The starting design was an antibody Fv modelled against a YggU family protein from a Candidatus Woesearchaeota archaeon. It sat across a helix end, the following loop and neighboring strands.

Target sequence: MIKIQVKPNAKRSEILEESCDFLKIALAAPAHEGKANSELIRFLKKERGWRIDIVKGKTSKTKLVDIKHD

Starting design: VH: EVQLQESGPSLVKPSQTLSLTCSVTGDSSSGSYWNWIRKFPGNKLEYMGYIPTIEYIIYNPSLESRISITRDTSKNQYYLQLNSVTTEDTATYFCARSYRGVFLDYWGQGTTLTVSS VL: QAVVTQESALTTSPGETVTLTCRSSTGAVTTSNYANWVQEKPDHLFTGLIGGTSNRFPGVPARFSGSLIGDKAALTITGAQTEDEAIYFCALQYNKVFVFGGGTKLTVL

Co-folded model of the target and the binder:
Amino acid sequence: MIKIQVKPNAKRSEILEESCDFLKIALAAPAHEGKANSELIRFLKKERGWRIDIVKGKTSKTKLVDIKHD
Amino acid sequence: EVQLQESGPSLVKPSQTLSLTCSVTGDSSSGSYWNWIRKFPGNKLEYMGYIPTIEYIIYNPSLESRISITRDTSKNQYYLQLNSVTTEDTATYFCARSYRGVFLDYWGQGTTLTVSS
Amino acid sequence: QAVVTQESALTTSPGETVTLTCRSSTGAVTTSNYANWVQEKPDHLFTGLIGGTSNRFPGVPARFSGSLIGDKAALTITGAQTEDEAIYFCALQYNKVFVFGGGTKLTVL
């Protein structure tokens, strides 16, 4: 599992920081939790080919995320 | 302990297709990516590409017209196919794991391929 | 096409601190290049040391550290040991594809 800190309302979606167990990601989406979560899923699939599950923190800027295997 | 082992022919003739297999054991991490890298005579390394899923494959643009990377998840095997080889494709071929595509941590022992008439 | 440049060879002594550098032809190396450092020992024994600029992989000795120094990525070995004699490659990522440097042969005498 990976900890992801999101920064919504960004001009473009991009990875700002990345370590072995942590990501900080700017999201080009409103802070409204449904829209930010949808953009996070879309961005990581496009950027990295990940399919993710938000295990904890669906309503928080700090999320615990799992990368699903095929 | 993650272990990777490359297998395939040691000799291929020019214009033929190279086919290599990477067999993986001991991986329990989500987010593992399987990369192919080759080392030429003279110690130059070239990144060839990787596959996290069937729908997401990244190739080095210099190889894009000749390369195919595929997988069989039931066997935990990853395959490299390189078409229309020349003597310039003579190299030692490695598979390597990258965690999340950016952390190249585990490498196989490599398999040496010679392209010769 | 990006070119990644490393020192061809460096010599150090046991107990000394040595720094290997990794330069990009496209400009300053940033964290977005996800610099990786890989050690090669005889018989094609490749071991990942550091990825994402500074993240030391599990089991890698603490004397190995990664950073950005000026416009370059850097691998620092603090207190070099004789077993650190090896070839060290850096890899920088551009558009999701890694480009390797030519490798630095480190001699420890």

All structures and binding outcomes here came from computation, not experiment. Numbering runs sequentially along each chain; binder residues are marked VH or VL, and unmarked ones belong to the target.

In CDR-H3, VH Arg100 lay against Ile2, Cys20, Trp50 and Ile67 and formed a salt bridge with Glu18, while VH Phe103 covered Ser19 and Cys20. VH Tyr33 hydrogen-bonded to Trp50 and the Arg48 backbone, VH Tyr56 rested along Glu47 to Gly49, and VH Ser30 touched Ile67 and His69. VL Tyr34 hydrogen-bonded to Glu18 and Arg48.

The first candidate put asparagine in place of VH Ser30 and tyrosine in place of VH Pro52. Scoring placed its predicted binding above the starting design. The asparagine added hydrogen bonds to His69 and the Ile67 backbone. In CDR-H2, the tyrosine ring settled against Gly49 and Trp50, where proline had hardly reached the target. Either could have helped, and the pair became the working design.

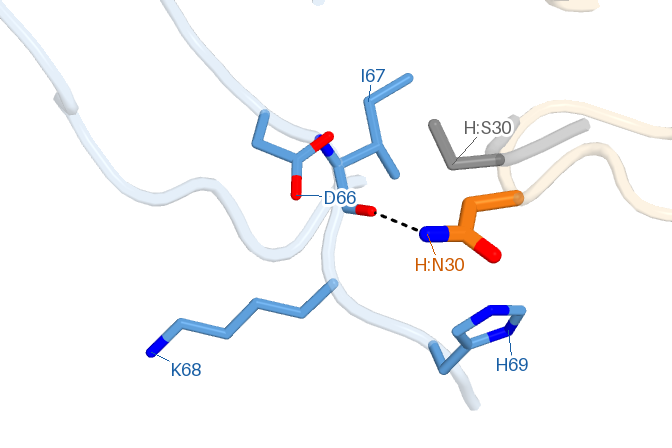
Asparagine in place of VH Ser30 near Ile67, Lys68 and His69, with the old side chain gray, the new one orange and target residues blue. Here and below, any dashes link polar atoms that lie close in one sampled model; the discussion ignores those that don't recur across predictions.

Next came histidine in place of VH Tyr56 and phenylalanine in place of VH Tyr99. What they did, basically, was reduce predicted binding. Histidine still lay on Arg48 and Gly49 but lacked tyrosine's hydrogen bonds to the Lys46 and Glu47 backbone. Phenylalanine gave up a faint contact with Ile2. Neither was kept.

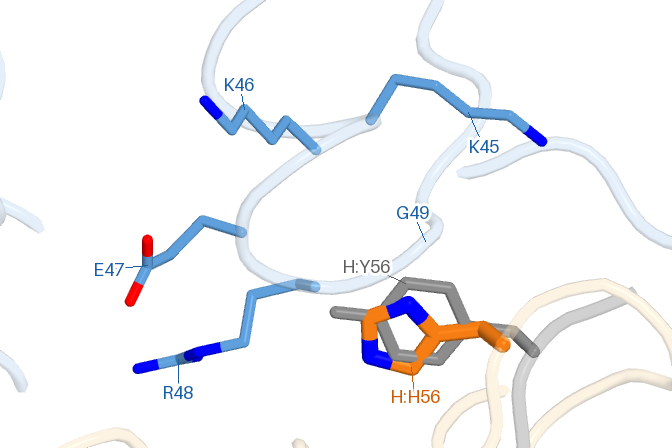
Histidine in place of VH Tyr56, beside Lys45 through Gly49.

For phenylalanine in place of VH Val102 with tyrosine in place of VH Phe103, the computed binding call was a large loss. No reliable pose emerged. Valine had grazed Glu18 and Arg48, and the original phenylalanine had covered Glu18 to Cys20, so added bulk may have crowded this patch.

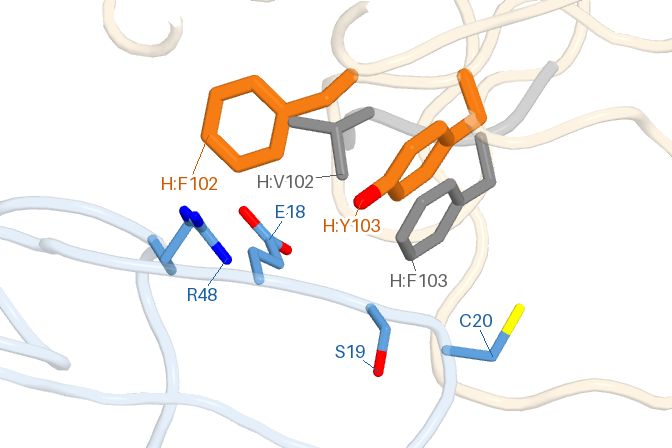
Phenylalanine in place of VH Val102 and tyrosine in place of VH Phe103, near Glu18, Ser19, Cys20 and Arg48.

With serine in place of VH Asn30, lysine in place of VH Tyr56 and isoleucine in place of VH Ser98, predicted affinity came out behind the working design. Serine lost the hydrogen bond to His69 and lysine the one to the Glu47 backbone, while isoleucine, like its predecessor, made no lasting contact. New salt bridges elsewhere apparently did not compensate.

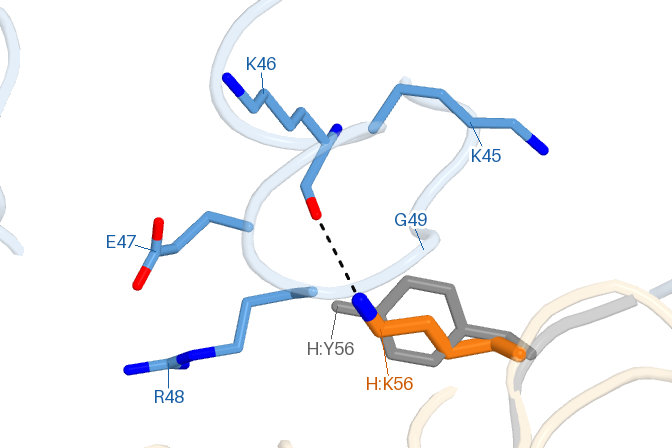
Lysine in place of VH Tyr56, beside Lys45 through Gly49.

Serine in place of VH Gly31, tryptophan in place of VH Tyr52 and phenylalanine in place of VH Arg100 made predicted binding much weaker. The candidate could not be placed with confidence. All three added bulk or rigidity near the target, including around Trp50, but none could be singled out.

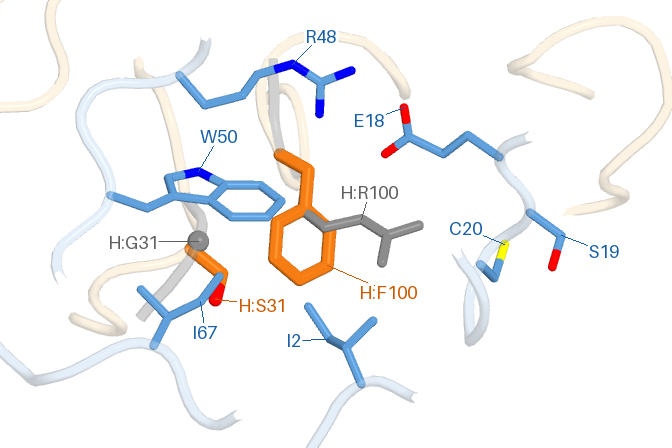
Phenylalanine in place of VH Arg100 and serine in place of VH Gly31, laid onto the working design's pose near Glu18, Trp50 and Ile67.

The short version for leucine in place of VH Arg100 plus tyrosine in place of VH Phe103: likely much worse binding. Leucine touched Ile2 and Trp50 but gave up arginine's salt bridge and backbone hydrogen bonds. Tyrosine gained a hydrogen bond to the Ser19 backbone and left Glu18. This candidate alone could not show which mattered.

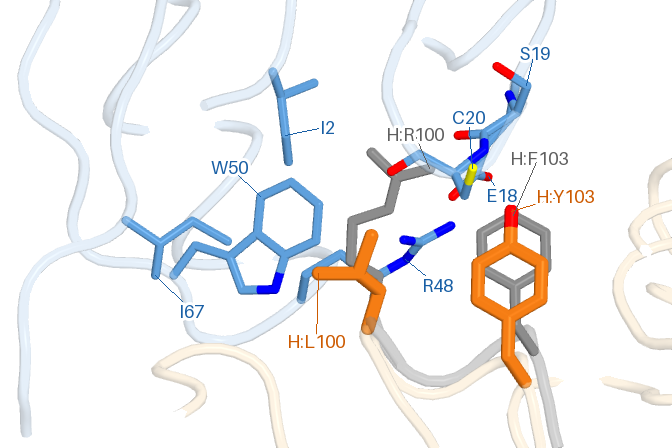
Leucine in place of VH Arg100 and tyrosine in place of VH Phe103, near Ile2, Glu18 to Cys20 and Trp50.

Scoring of histidine in place of VH Tyr56, by itself, placed predicted binding about level with the working design. The backbone hydrogen bonds disappeared again while the ring stayed on Arg48 and Gly49, suggesting that packing mattered more. Tyrosine was retained. The earlier loss now pointed toward phenylalanine at VH position 99, alone or in combination.

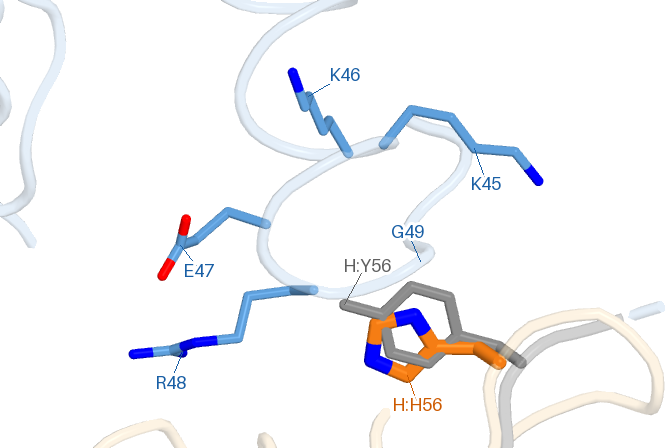
Histidine in place of VH Tyr56, with Lys46, Glu47, Arg48 and Gly49.

Another candidate carried glycine in place of VH Asn30, arginine in place of VH Tyr33 and glutamate in place of VL Thr31. What these did was sharply reduce predicted binding, leaving no dependable pose. Glycine had no side chain to offer Ile67 and His69, and arginine may have brought positive charge too close to Arg48. The threonine had only brushed Leu16.

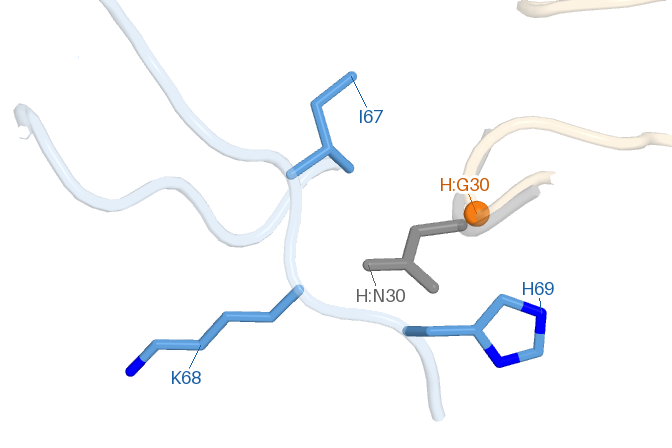
Glycine in place of VH Asn30, near Ile67, Lys68 and His69.

For isoleucine in place of VH Tyr33, tyrosine in place of VH Glu55 and asparagine in place of VH Arg100, the predicted binding call was a heavy loss. The pose was uncertain. Isoleucine could not supply tyrosine's hydrogen bonding, and short, polar asparagine seemed a poor match for Ile2 and Trp50. The glutamate had held no steady contact.

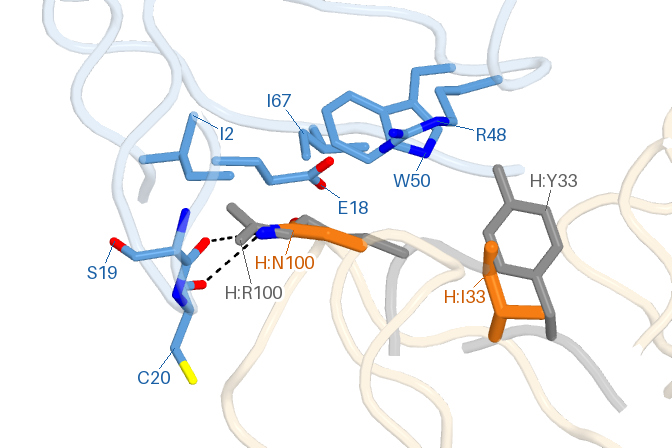
Asparagine in place of VH Arg100 and isoleucine in place of VH Tyr33, near Ile2, Glu18, Arg48 and Trp50.

With histidine in place of VH Thr53, aspartate in place of VH Phe103 and leucine in place of VL Tyr34, computed affinity came out far behind. No convincing complex formed. The substitutions altered a contact with Asp70, removed the ring over Ser19 and Cys20, and took away the hydroxyl serving Glu18 and Arg48; any might have contributed.

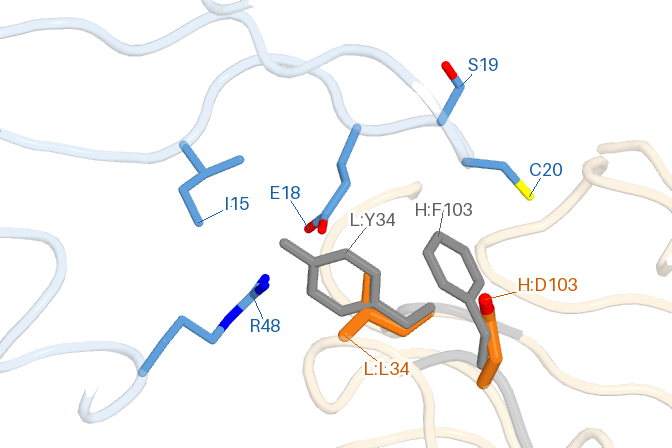
Leucine in place of VL Tyr34 and aspartate in place of VH Phe103, laid onto the working design's pose near Glu18 to Cys20 and Arg48.

Aspartate in place of VH Phe103, alone, made predicted binding much weaker. It held no lasting contact where the ring had covered Glu18 to Cys20, and VL Tyr34 and VL Asn55 lost packing on the same stretch. A small acid probably could not replace a broad nonpolar surface, especially beside acidic Glu18.

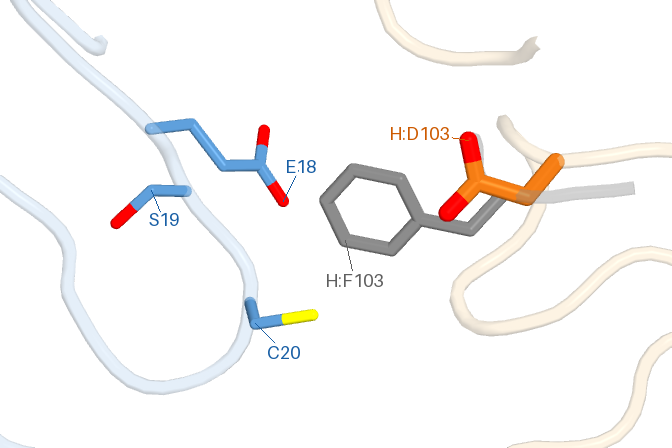
Aspartate in place of VH Phe103, near Glu18, Ser19 and Cys20.

The short version for threonine in place of VH Tyr56, methionine in place of VH Tyr99 and serine in place of VH Phe103: likely far worse binding. The modelled placement was unreliable. Each substitution removed an aromatic ring, which plausibly thinned the packing over both Gly49 and Cys20.

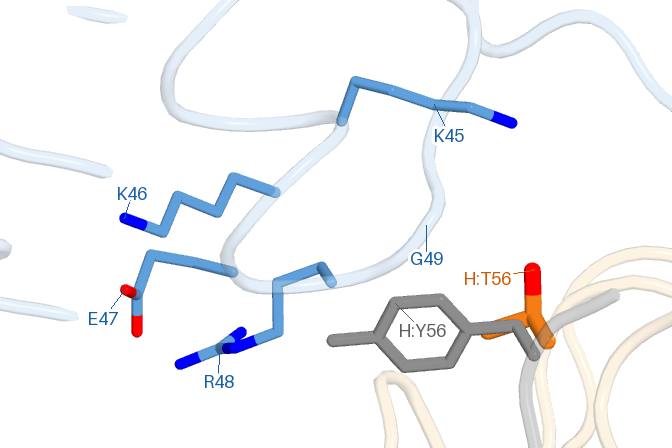
Threonine in place of VH Tyr56, beside Lys45 through Gly49.

Scoring of threonine in place of VH Tyr56 with leucine in place of VH Arg100 put predicted binding below the working design. Threonine scarcely reached Arg48 and Gly49 and lacked tyrosine's hydrogen bonds. Leucine kept Ile2, Trp50 and the main-chain hydrogen bond to Arg48, but lost arginine's hold on Glu18 to Cys20.

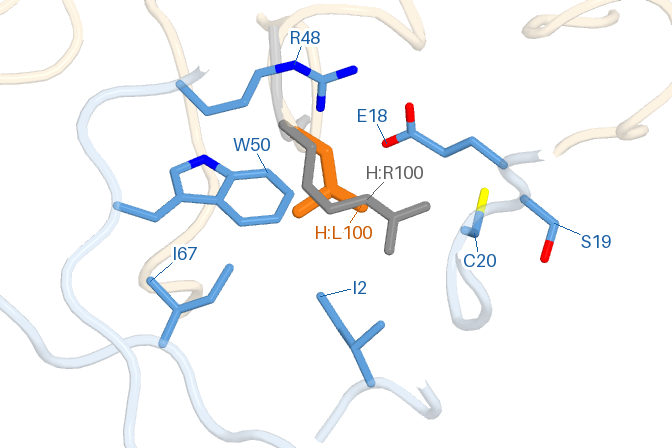
Leucine in place of VH Arg100, near Ile2, Glu18, Cys20, Arg48 and Trp50.

What leucine in place of VH Arg100 did on its own was boost predicted binding. It nestled against Ile2, Cys20 and Trp50 and kept the main-chain bond to Arg48. This largely nonpolar pocket apparently suited leucine enough to outweigh the lost salt bridge, perhaps because burying a charge is costly. Leucine joined the working design, and its earlier partners, tyrosine at VH position 103 and threonine at VH position 56, became the likely causes of those losses.

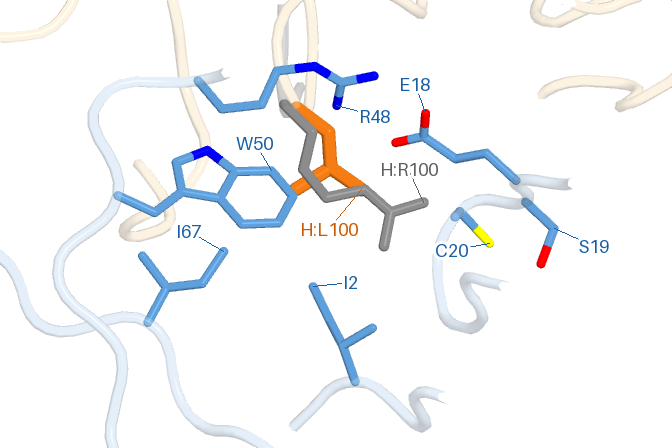
Leucine in place of VH Arg100, with Ile2, Cys20, Arg48 and Trp50.

For serine in place of VH Asn30, proline in place of VH Ile54 and leucine in place of VL Val97, the computed binding call was a gain. Serine matched asparagine's contacts at that stage, proline only grazed Asp70, and leucine made no steady contact. Nearby, VH Ser28 gained a main-chain hydrogen bond to His69 and VH Thr53 packed on Asp70, though VH Glu55 also drew near that like charge. Proline may have shaped CDR-H2, but the contacts did not settle the cause. All three were carried forward.

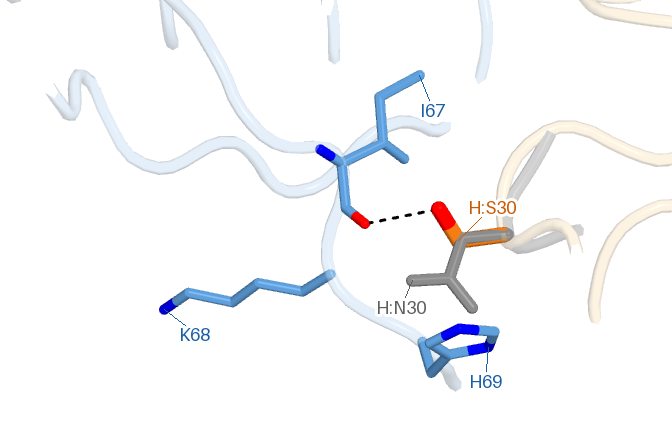
Serine in place of VH Asn30, near Ile67, Lys68 and His69.

With isoleucine in place of VH Leu100, predicted affinity came out far behind the working design. Isoleucine kept Trp50 and the Arg48 bond but traded Ile2 and Cys20 for Glu18. Because it branches closer to the backbone, it probably filled the pocket less well despite being leucine's isomer.

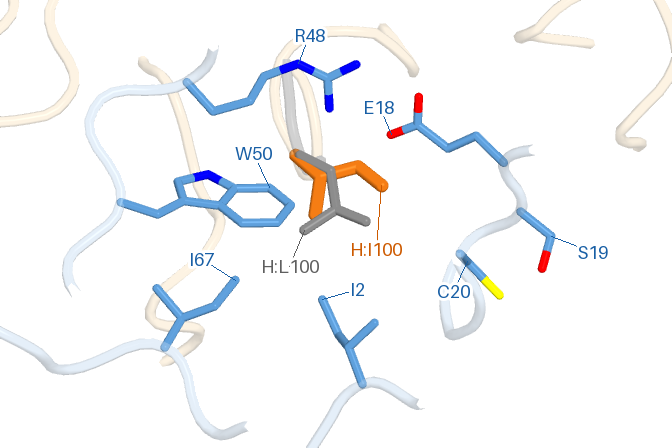
Isoleucine in place of VH Leu100, near Ile2, Glu18, Cys20 and Trp50.

Isoleucine in place of VH Tyr33 with tyrosine in place of VL Thr31 made predicted binding much weaker, and no trustworthy pose resulted. Isoleucine could not reproduce the hydrogen bonds to Trp50 and the Arg48 backbone, although new bulk near Leu16 could also have interfered.

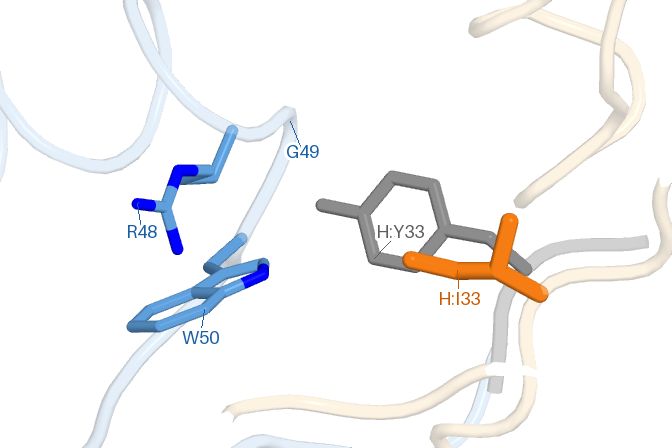
Isoleucine in place of VH Tyr33, laid onto the working design's pose near Arg48, Gly49 and Trp50.

The short version for asparagine in place of VH Ser28 and valine in place of VH Tyr56: likely much worse binding. Asparagine lost the main-chain bond to His69. Valine, like threonine before it, hardly reached Arg48 and Gly49, and neighboring packing on Gly49 and Cys20 also fell away. Neither was adopted.

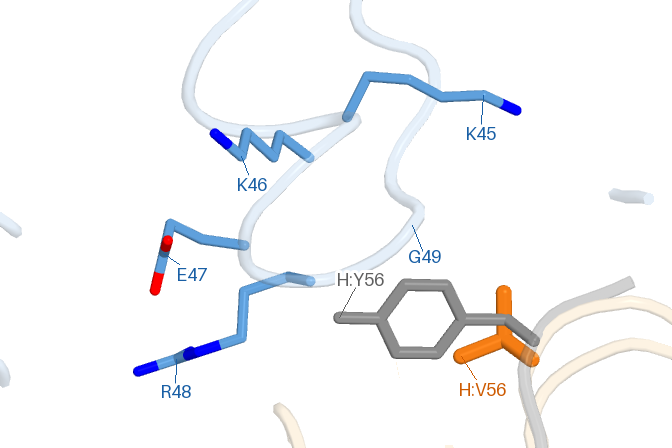
Valine in place of VH Tyr56, beside Lys45 through Gly49.

The best design overall carried VH Tyr52, VH Pro54, VH Leu100 and VL Leu97, with VH position 30 back at serine. It had a confidently modelled interface and was predicted to bind far better than the starting design.

Final design: VH: EVQLQESGPSLVKPSQTLSLTCSVTGDSSSGSYWNWIRKFPGNKLEYMGYIYTPEYIIYNPSLESRISITRDTSKNQYYLQLNSVTTEDTATYFCARSYLGVFLDYWGQGTTLTVSS VL: QAVVTQESALTTSPGETVTLTCRSSTGAVTTSNYANWVQEKPDHLFTGLIGGTSNRFPGVPARFSGSLIGDKAALTITGAQTEDEAIYFCALQYNKLFVFGGGTKLTVL

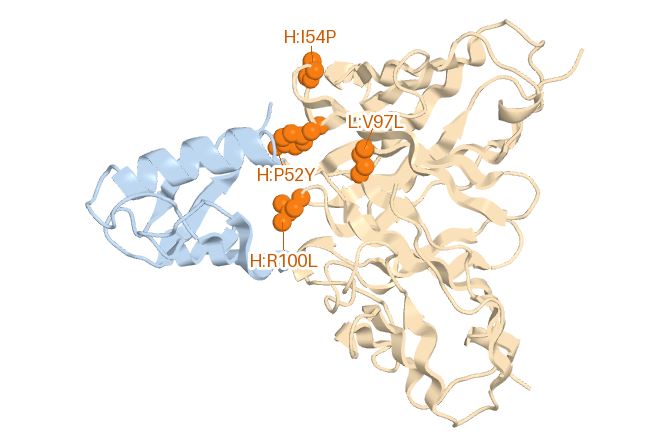
The whole final complex, with the target pale blue, the binder pale orange and side chains that differ from the start as orange spheres.

For this target, the predictions favored leucine at VH position 100, filling the pocket of Ile2, Cys20 and Trp50, over both arginine and isoleucine. They favored phenylalanine at VH position 103 across Glu18 to Cys20, and a ring at VH position 56 along Arg48 and Gly49, where histidine did about as well as tyrosine. Tyrosine at VH position 52 covered Gly49 and Trp50, though its contribution was never isolated.

Around that core, the favored designs kept the hydrogen-bonding VH Tyr33 and VL Tyr34, along with VH Tyr99 near Cys20, each changed only alongside other substitutions. Serine or asparagine at VH position 30 served the Ile67 and His69 edge. The predictions argued against aspartate or an added hydroxyl at VH position 103, and against short, branched side chains at VH position 56. Overall, they favored well-fitted nonpolar and aromatic side chains at the center, with polar contacts around them.